# Editing a minibinder against an SgcJ/EcaC family oxidoreductase

The surface in question ran along one polar helix of the target and spread onto neighboring strands and loops, where aromatic side chains lay among charged ones. It belonged to an SgcJ/EcaC family oxidoreductase from a Xanthomonadales bacterium, possibly just one domain of the protein, and the binder covering it had 65 residues.

Target sequence: MRVPLKALALALALGCPIMTWAASAGSFDDTLKQHLQAISERDLESLLATVGDDLNLIFPNGQLVQGKENFRNIHTEWFADTQWRMEISEVSRSVGADMATVLLKYELRDVPEPGQGNPRSAFLVLVFAKSDDGWRLIHDQNTRITPPSN

Starting binder: MEEFDIDSEFYSESYRFLISIAIRFLENANDPEERSSLAQALYYLVNGEDAEEARRLLRRLFFIY

The binder's first helix lay along target N70, N73, I74 and E77. Its third helix offered R55 and R59 to target E77 and D81, and its C-terminal tail reached target F59, W78 and L108.

Every structure and every effect described here was computed, not measured. Each mutant was made from the best design so far, the baseline, and compared with it.

## 1. F17N/Y65L

F17N/Y65L against the baseline came out worse in predicted binding. Binder F17, in the first helix, had rested on target N70, N73 and I74, while the terminal Y65 only grazed target Y106. The mutant could not be placed reliably. Trading a broad ring for a small amide may have removed useful packing, though the two edits could not be separated.

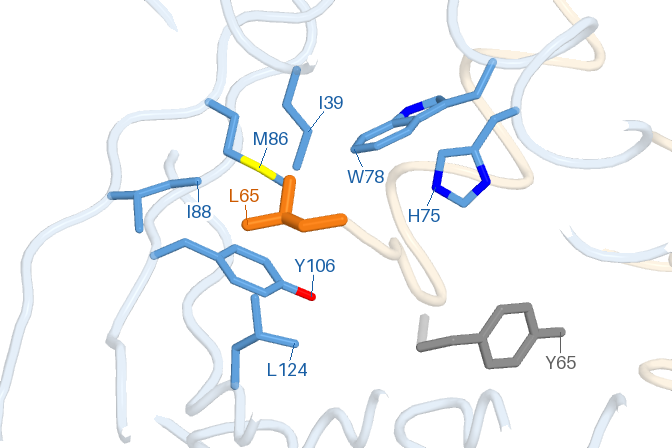
Y65L laid onto the earlier pose near target H75, W78, M86 and Y106, with the old side chain gray, the new one orange and target residues blue. Throughout, dashed lines are the polar contacts of just the one model drawn; the discussion ignores those that don't recur across predictions.

## 2. F17Y/F63W

The F17Y/F63W mutant was compared with the baseline, and its predicted binding was judged better. Binder Y17 kept the old ring's contacts and added target V65. In the tail, F63 had lain against target L108, D110 and R120; as the pose shifted, W63 settled on target F59 and W78. Binder Y65 gained a backbone-to-backbone hydrogen bond with target N61, while binder N28 left target Q63.

A larger ring among aromatic neighbors plausibly helped, but either edit could have been responsible. Both were carried forward.

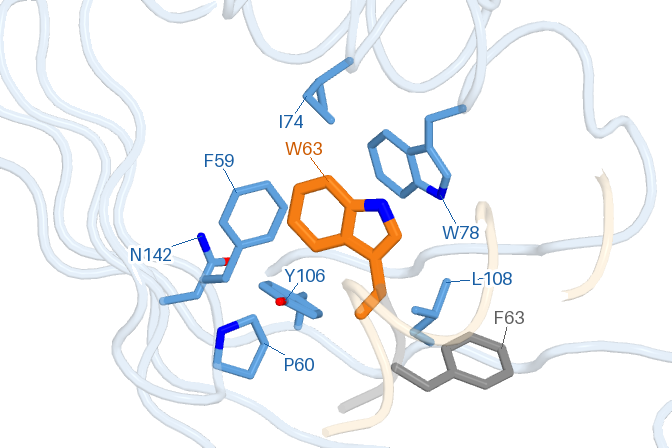
F63W among target F59, P60, W78, Y106 and L108.

## 3. S14D

With S14D, predicted binding deteriorated sharply. Binder S14 had sat against N73, T76 and E77 on the target helix, making a hydrogen bond to E77, and the mutant had no dependable pose. Serine can donate a hydrogen bond to a carboxylate. Aspartate normally cannot, and its negative charge would probably be repelled there.

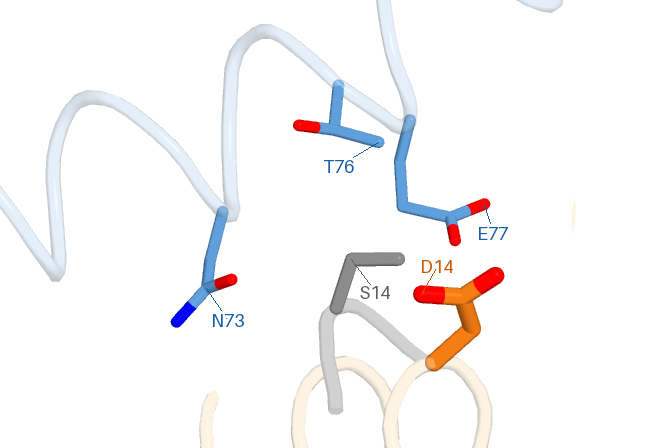
S14D laid onto the earlier pose beside target N73, T76 and E77.

## 4. Y17R

Taken on its own, Y17R appeared to disfavor binding strongly in the prediction. The binder's tyrosine had covered target V65, N70, N73 and I74, and with arginine the complex was left uncertain. Along with the earlier asparagine, this suggested that the patch preferred a flat aromatic face to a flexible or strongly polar side chain.

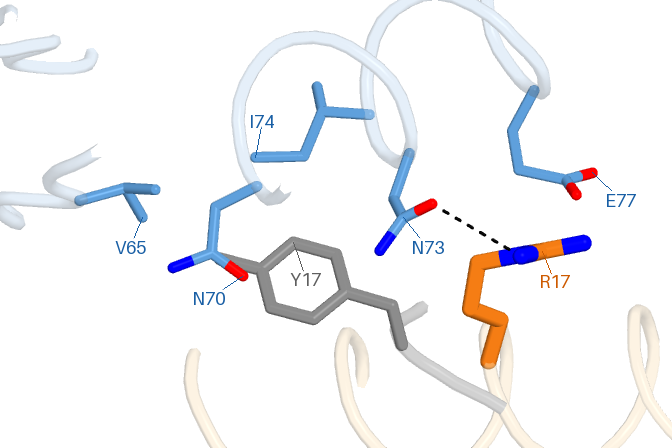
Y17R with target V65, N70, N73, I74 and E77.

## 5. Y65A

For Y65A versus the baseline, the prediction was better binding. Binder Y65 had held target N61 through its backbone. The pose shifted again, and A65 nestled against target M86, Y106 and L124, its backbone hydrogen-bonded to target N142. Binder R59 gave up target E77 for packing on W78 and a salt bridge with D81, and binder E34 lost its hydrogen bond to target N61.

The likely explanation was fit: a methyl group let the chain end enter a hydrophobic recess that suited tyrosine poorly. The edit joined the baseline.

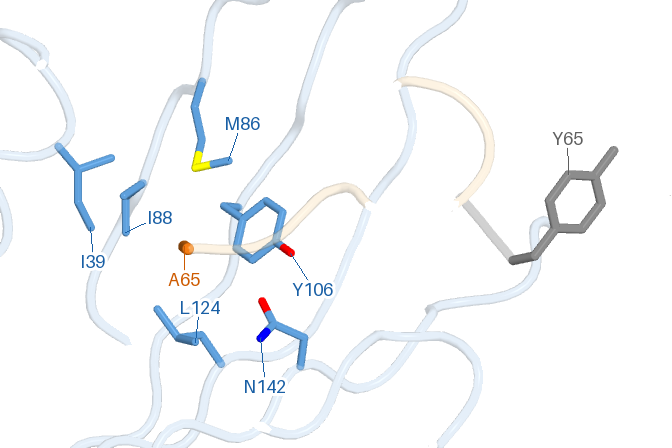
Y65A, with the old binder laid onto the new pose, near target M86, Y106, L124 and N142.

## 6. S14K/N28K

The S14K/N28K mutant was set against the baseline, and its computed binding was far worse. Binder K28 touched target Q63 much as N28 had, but K14 made no lasting contact. Its neighbors loosened too, binder Y15 leaving target E77 and binder Y17 leaving target N70. That pointed toward position 14, where a snug fit seemed to matter more than an opposite charge, although the edits were tested together.

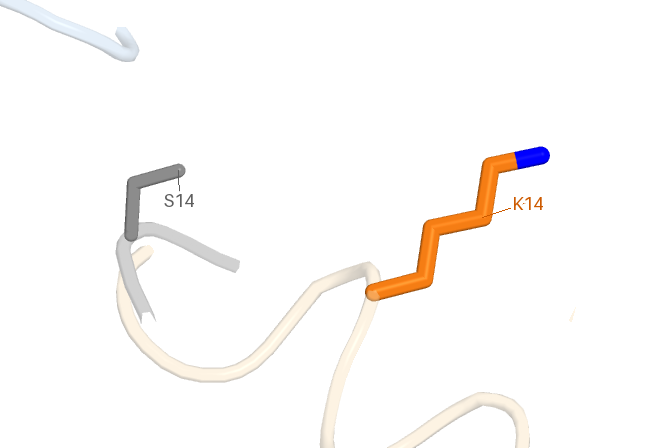
S14K, with the old binder laid onto the new pose and no target residue close enough to draw.

## 7. F25L/R60T

Under F25L/R60T, modelled binding declined. Binder F25, in the first helix, had spanned target F59, N61 and Q63, whereas leucine reached only Q63. In the third helix, R60 had packed against target R120 despite their like charges, and threonine scarcely reached it. Binder R24 also lost its hydrogen bond to the backbone of target L64. Any relief from repulsion was apparently outweighed by lost contact.

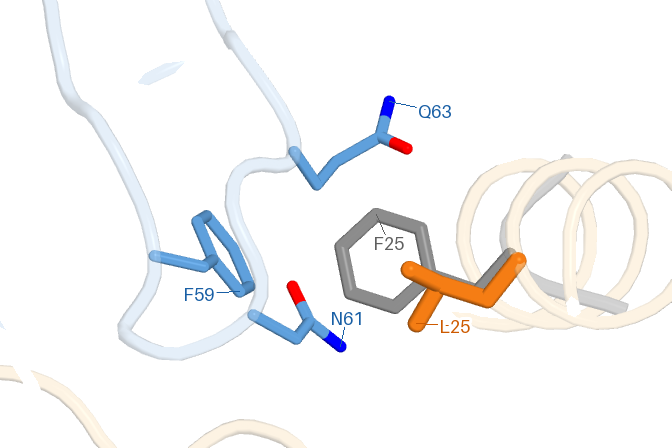
F25L beside target F59, N61 and Q63.

## 8. E34D/R55A

Taken as a pair, E34D/R55A appeared to weaken predicted binding greatly, and no trustworthy pose emerged. Binder E34, in the second helix, had only brushed target N61. Binder R55 had done much more, engaging both the charge and the backbone of target E77 and packing on D81. Removing a long cation from that acidic patch was the likelier cause, though it was not isolated.

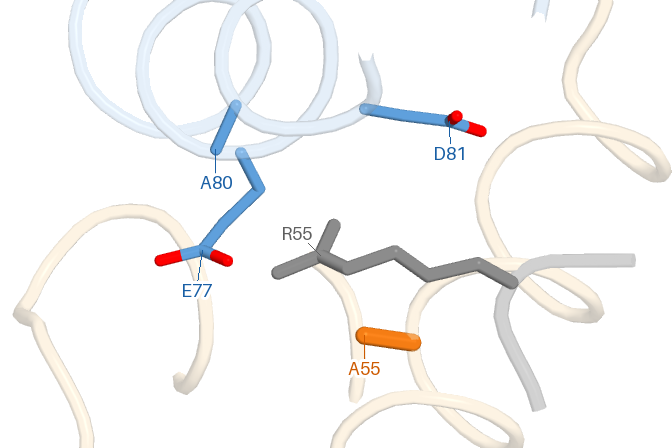
R55A laid onto the earlier pose near target E77, A80 and D81.

## 9. R59L/A65E

R59L/A65E against the baseline gave poorer predicted binding. Binder R59 had reached target W78, D81, Q83, W84 and D110, with a salt bridge to D81; leucine kept only the packing on W78 and D81. Binder E65 left the recess that alanine had occupied and paired with target R144, and binder I64 came off target F59. A carboxylate is costly to bury, and the new ion pairing evidently did not repay the combined losses.

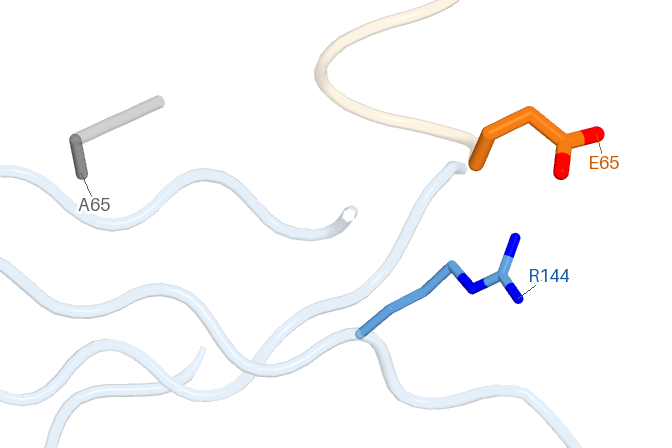
A65E, with the old binder laid onto the new pose, beside target R144.

## 10. R55N/I64M

The R55N/I64M mutant was weighed against the baseline, and its predicted binding was judged worse. Binder N55 lost the arginine's hold on target E77 and D81. In the tail, M64 kept the isoleucine's contacts with target F59, I74, H75 and W78, including a backbone hydrogen bond to W78, but missed L57 and N142. Shorter reach at one site and looser filling at the other could each have contributed.

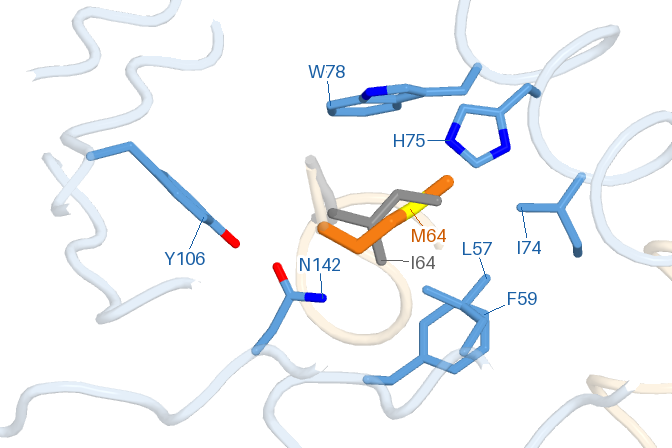
I64M among target L57, F59, I74, H75, W78 and N142.

## 11. Y15R/F62Q

With Y15R/F62Q, computed binding fell steeply. Binder R15 kept its backbone hydrogen bond to target E77 but lost the tyrosine's packing, and formed no salt bridge. Binder F62 had lain on target F59; glutamine turned toward P60, R120 and the backbone of S121. Next door, binder W63 lost target W78 and L108, so a polar residue at 62 may have pulled the tail out of position.

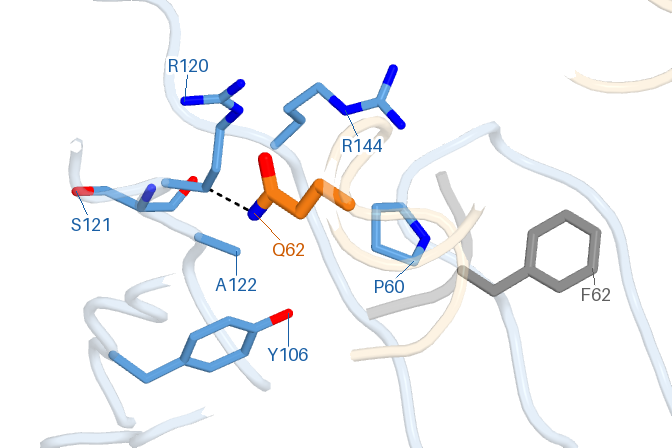
F62Q, with the old binder laid onto the new pose, near target P60, R120 and S121.

## 12. Y15L

By itself, Y15L appeared to disfavor binding in the model. Binder L15 kept both the packing and the backbone hydrogen bond to target E77, so the local contacts did not explain the result. Farther away, binder F25 lost target F59 and binder R59 slid from target W78 toward E77. The tyrosine may have helped position the helices.

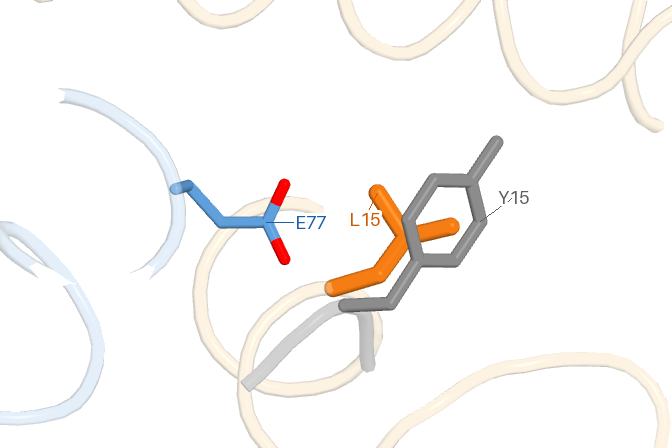
Y15L beside target E77.

## 13. F25W/R59S

For F25W/R59S versus the baseline, the prediction was weaker binding. Binder W25 met the same target residues as phenylalanine: F59, N61 and Q63. Binder S59 hardly reached target W78, D81 and L108, and the salt bridge to D81 was gone. Binder W63 also lost target W78 and S121. Serine seemed too short for the arginine's job, but the tryptophan edit could have shared the cost.

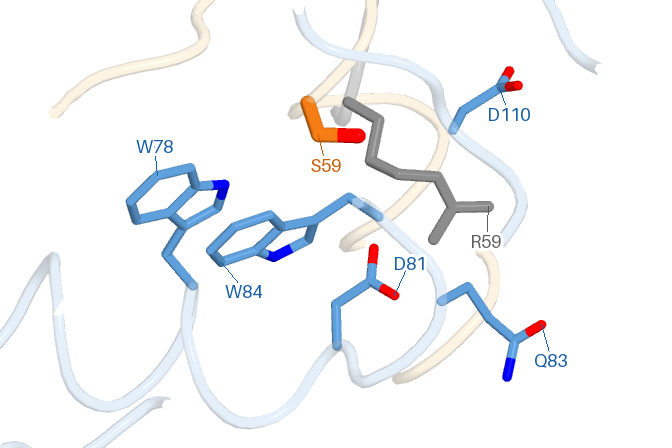
R59S near target W78, D81, Q83, W84 and D110.

## 14. E13Y

The E13Y mutant was compared with the baseline, and its predicted binding was much worse. Binder E13, in the first helix, had packed on target N73 while lying near the like-charged E69. Tyrosine removed that charge but made only glancing contact with N73, and binder R59 lost target D110. These modest changes did not account for so large a drop.

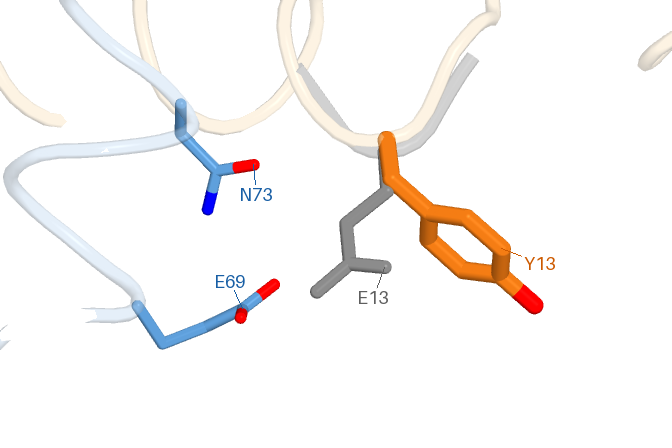
E13Y beside target E69 and N73.

## 15. R24L/I64K

Under R24L/I64K, predicted binding deteriorated severely, leaving no reliable pose. Binder R24 had hydrogen-bonded to the backbone of target L64, which a leucine side chain cannot do. Binder I64 had been enclosed by target residues including L57, F59, I74 and W78, an unwelcoming place for lysine's charge. Either loss could have mattered.

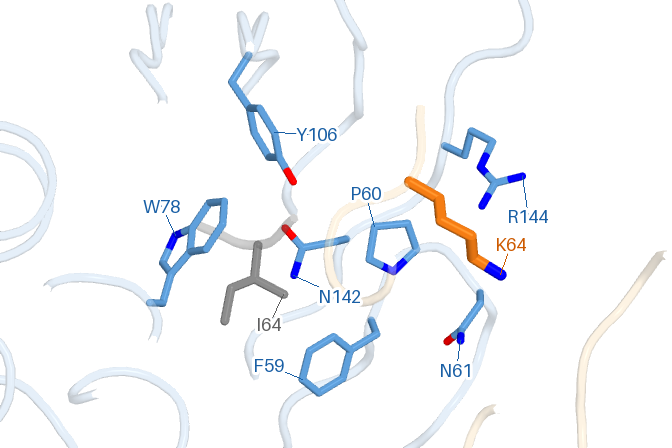
I64K laid onto the earlier pose near target F59, W78, Y106 and N142.

## 16. I21M/N28K

Taken together, I21M/N28K appeared to disfavor predicted binding. Binder I21 had just skimmed target V65, and the longer methionine reached F59 and I74, while binder K28 stayed on target Q63. However, binder R24 lost its bond to target L64, binder F25 left target N61 and binder W63 left target A122. The extra reach may have come at the expense of neighboring contacts.

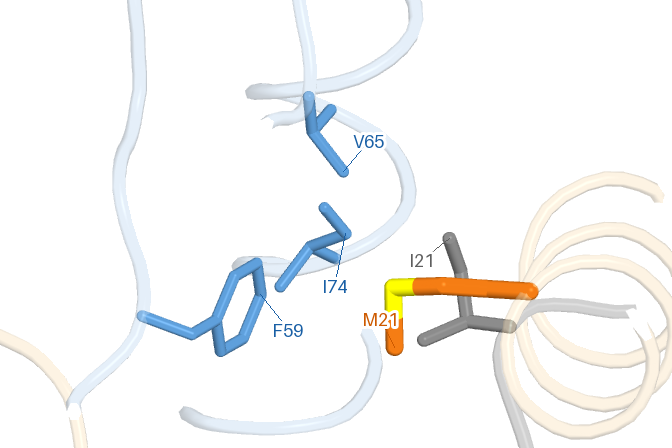
I21M near target F59, V65 and I74.

## 17. A51R/F62I

A51R/F62I against the baseline came out better in predicted binding. Position 51, in the binder's third helix, made no persistent target contact before or after, and binder I62 lay on target F59 as phenylalanine had. The differences arose elsewhere: binder E13 hydrogen-bonded to target N73, binder R60 formed a salt bridge with target D110, and binder R55 exchanged its salt bridge with target E77 for packing on A80.

The benefit was probably indirect and could not be assigned to either edit. Both entered the baseline.

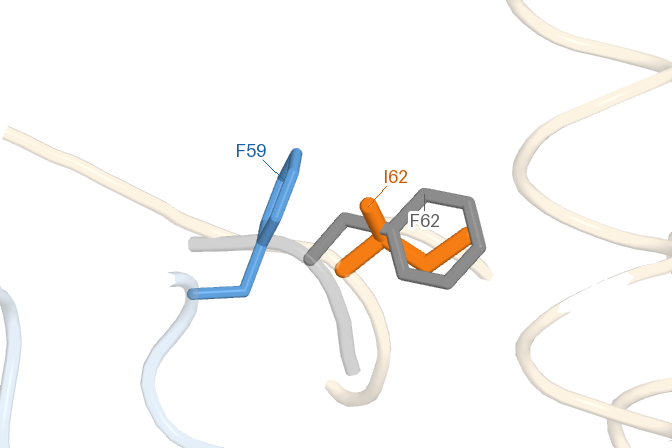
F62I beside target F59.

## 18. S14P/F25W

The S14P/F25W mutant was set against the baseline, and its computed binding was judged far worse. Binder P14 still touched target N73, T76 and E77 but, lacking a donor, lost the hydrogen bond to E77. Binder W25 kept target F59 and Q63 but not N61. Binder N28 left target Q63, and binder R60 lost its salt bridge with target D110. Once more, replacing the small hydroxyl at 14 coincided with a large drop.

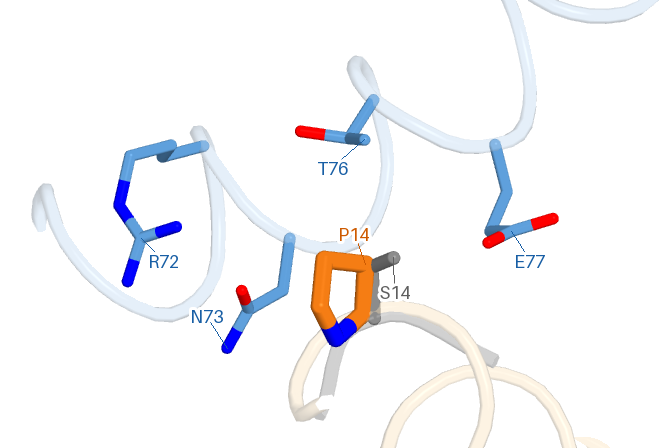
S14P beside target R72, N73, T76 and E77.

## 19. F25W

With F25W alone, predicted binding worsened. The binder's larger ring touched the same target F59, N61 and Q63. Binder N28 gained a hydrogen bond to target Q63, but binder R60 again lost its salt bridge with target D110, so the bulk may have nudged the binder without adding useful packing. The decline was milder than with S14P/F25W, implying that proline had carried a cost of its own.

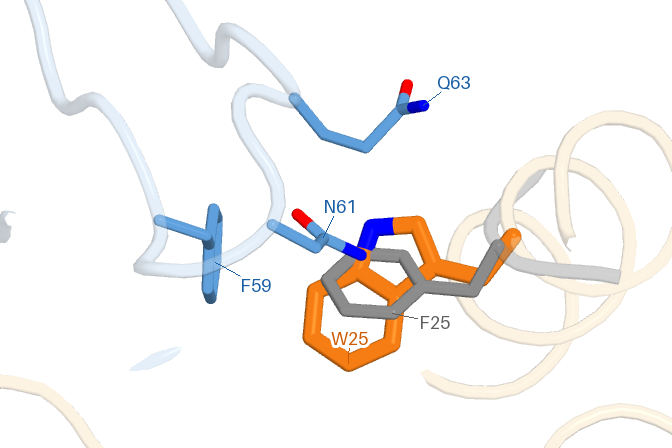
F25W beside target F59, N61 and Q63.

## What the target wanted

The best design came from mutant 17 and carried F17Y/A51R/F62I/F63W/Y65A. It was predicted to bind far better than the starting binder, with a confidently modelled interface.

Final binder: MEEFDIDSEFYSESYRYLISIAIRFLENANDPEERSSLAQALYYLVNGEDREEARRLLRRLIWIA

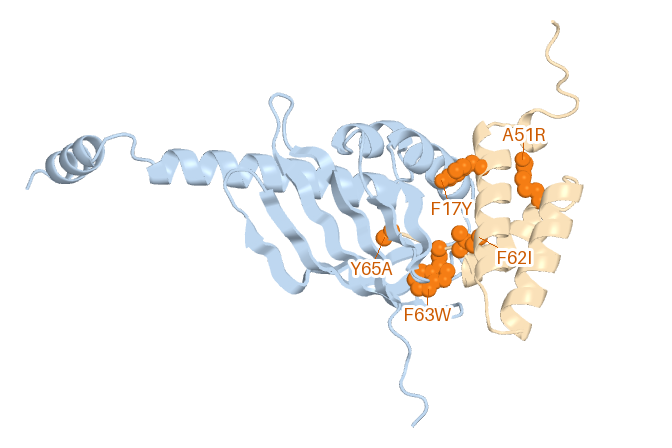
The whole final complex, with the target pale blue, the binder pale orange and side chains that differ from the start as orange spheres.

Along the binder's first helix, the predictions favored a small hydrogen-bond donor at 14 facing target E77, and an aromatic ring at 17 over target N70, N73 and I74. They preferred glutamate to tyrosine at 13 and tyrosine to leucine at 15, for less evident reasons. Phenylalanine appeared to be the best size at 25, against target F59.

In the third helix, they favored long, positive side chains at 55, 59 and 60, facing the acidic region around target D81 and D110, although that evidence came from paired edits.

In the tail, they favored hydrophobic residues of particular sizes: isoleucine at 62 on target F59, tryptophan at 63 reaching target W78, Y106 and L108, isoleucine at 64 among target F59, I74 and W78, and a small alanine at 65 against target M86, Y106 and L124.

The changes to avoid, by these predictions, were charge or proline at 14, loss of the ring at 17, shortening of the interface arginines, and polar or charged side chains in that tail.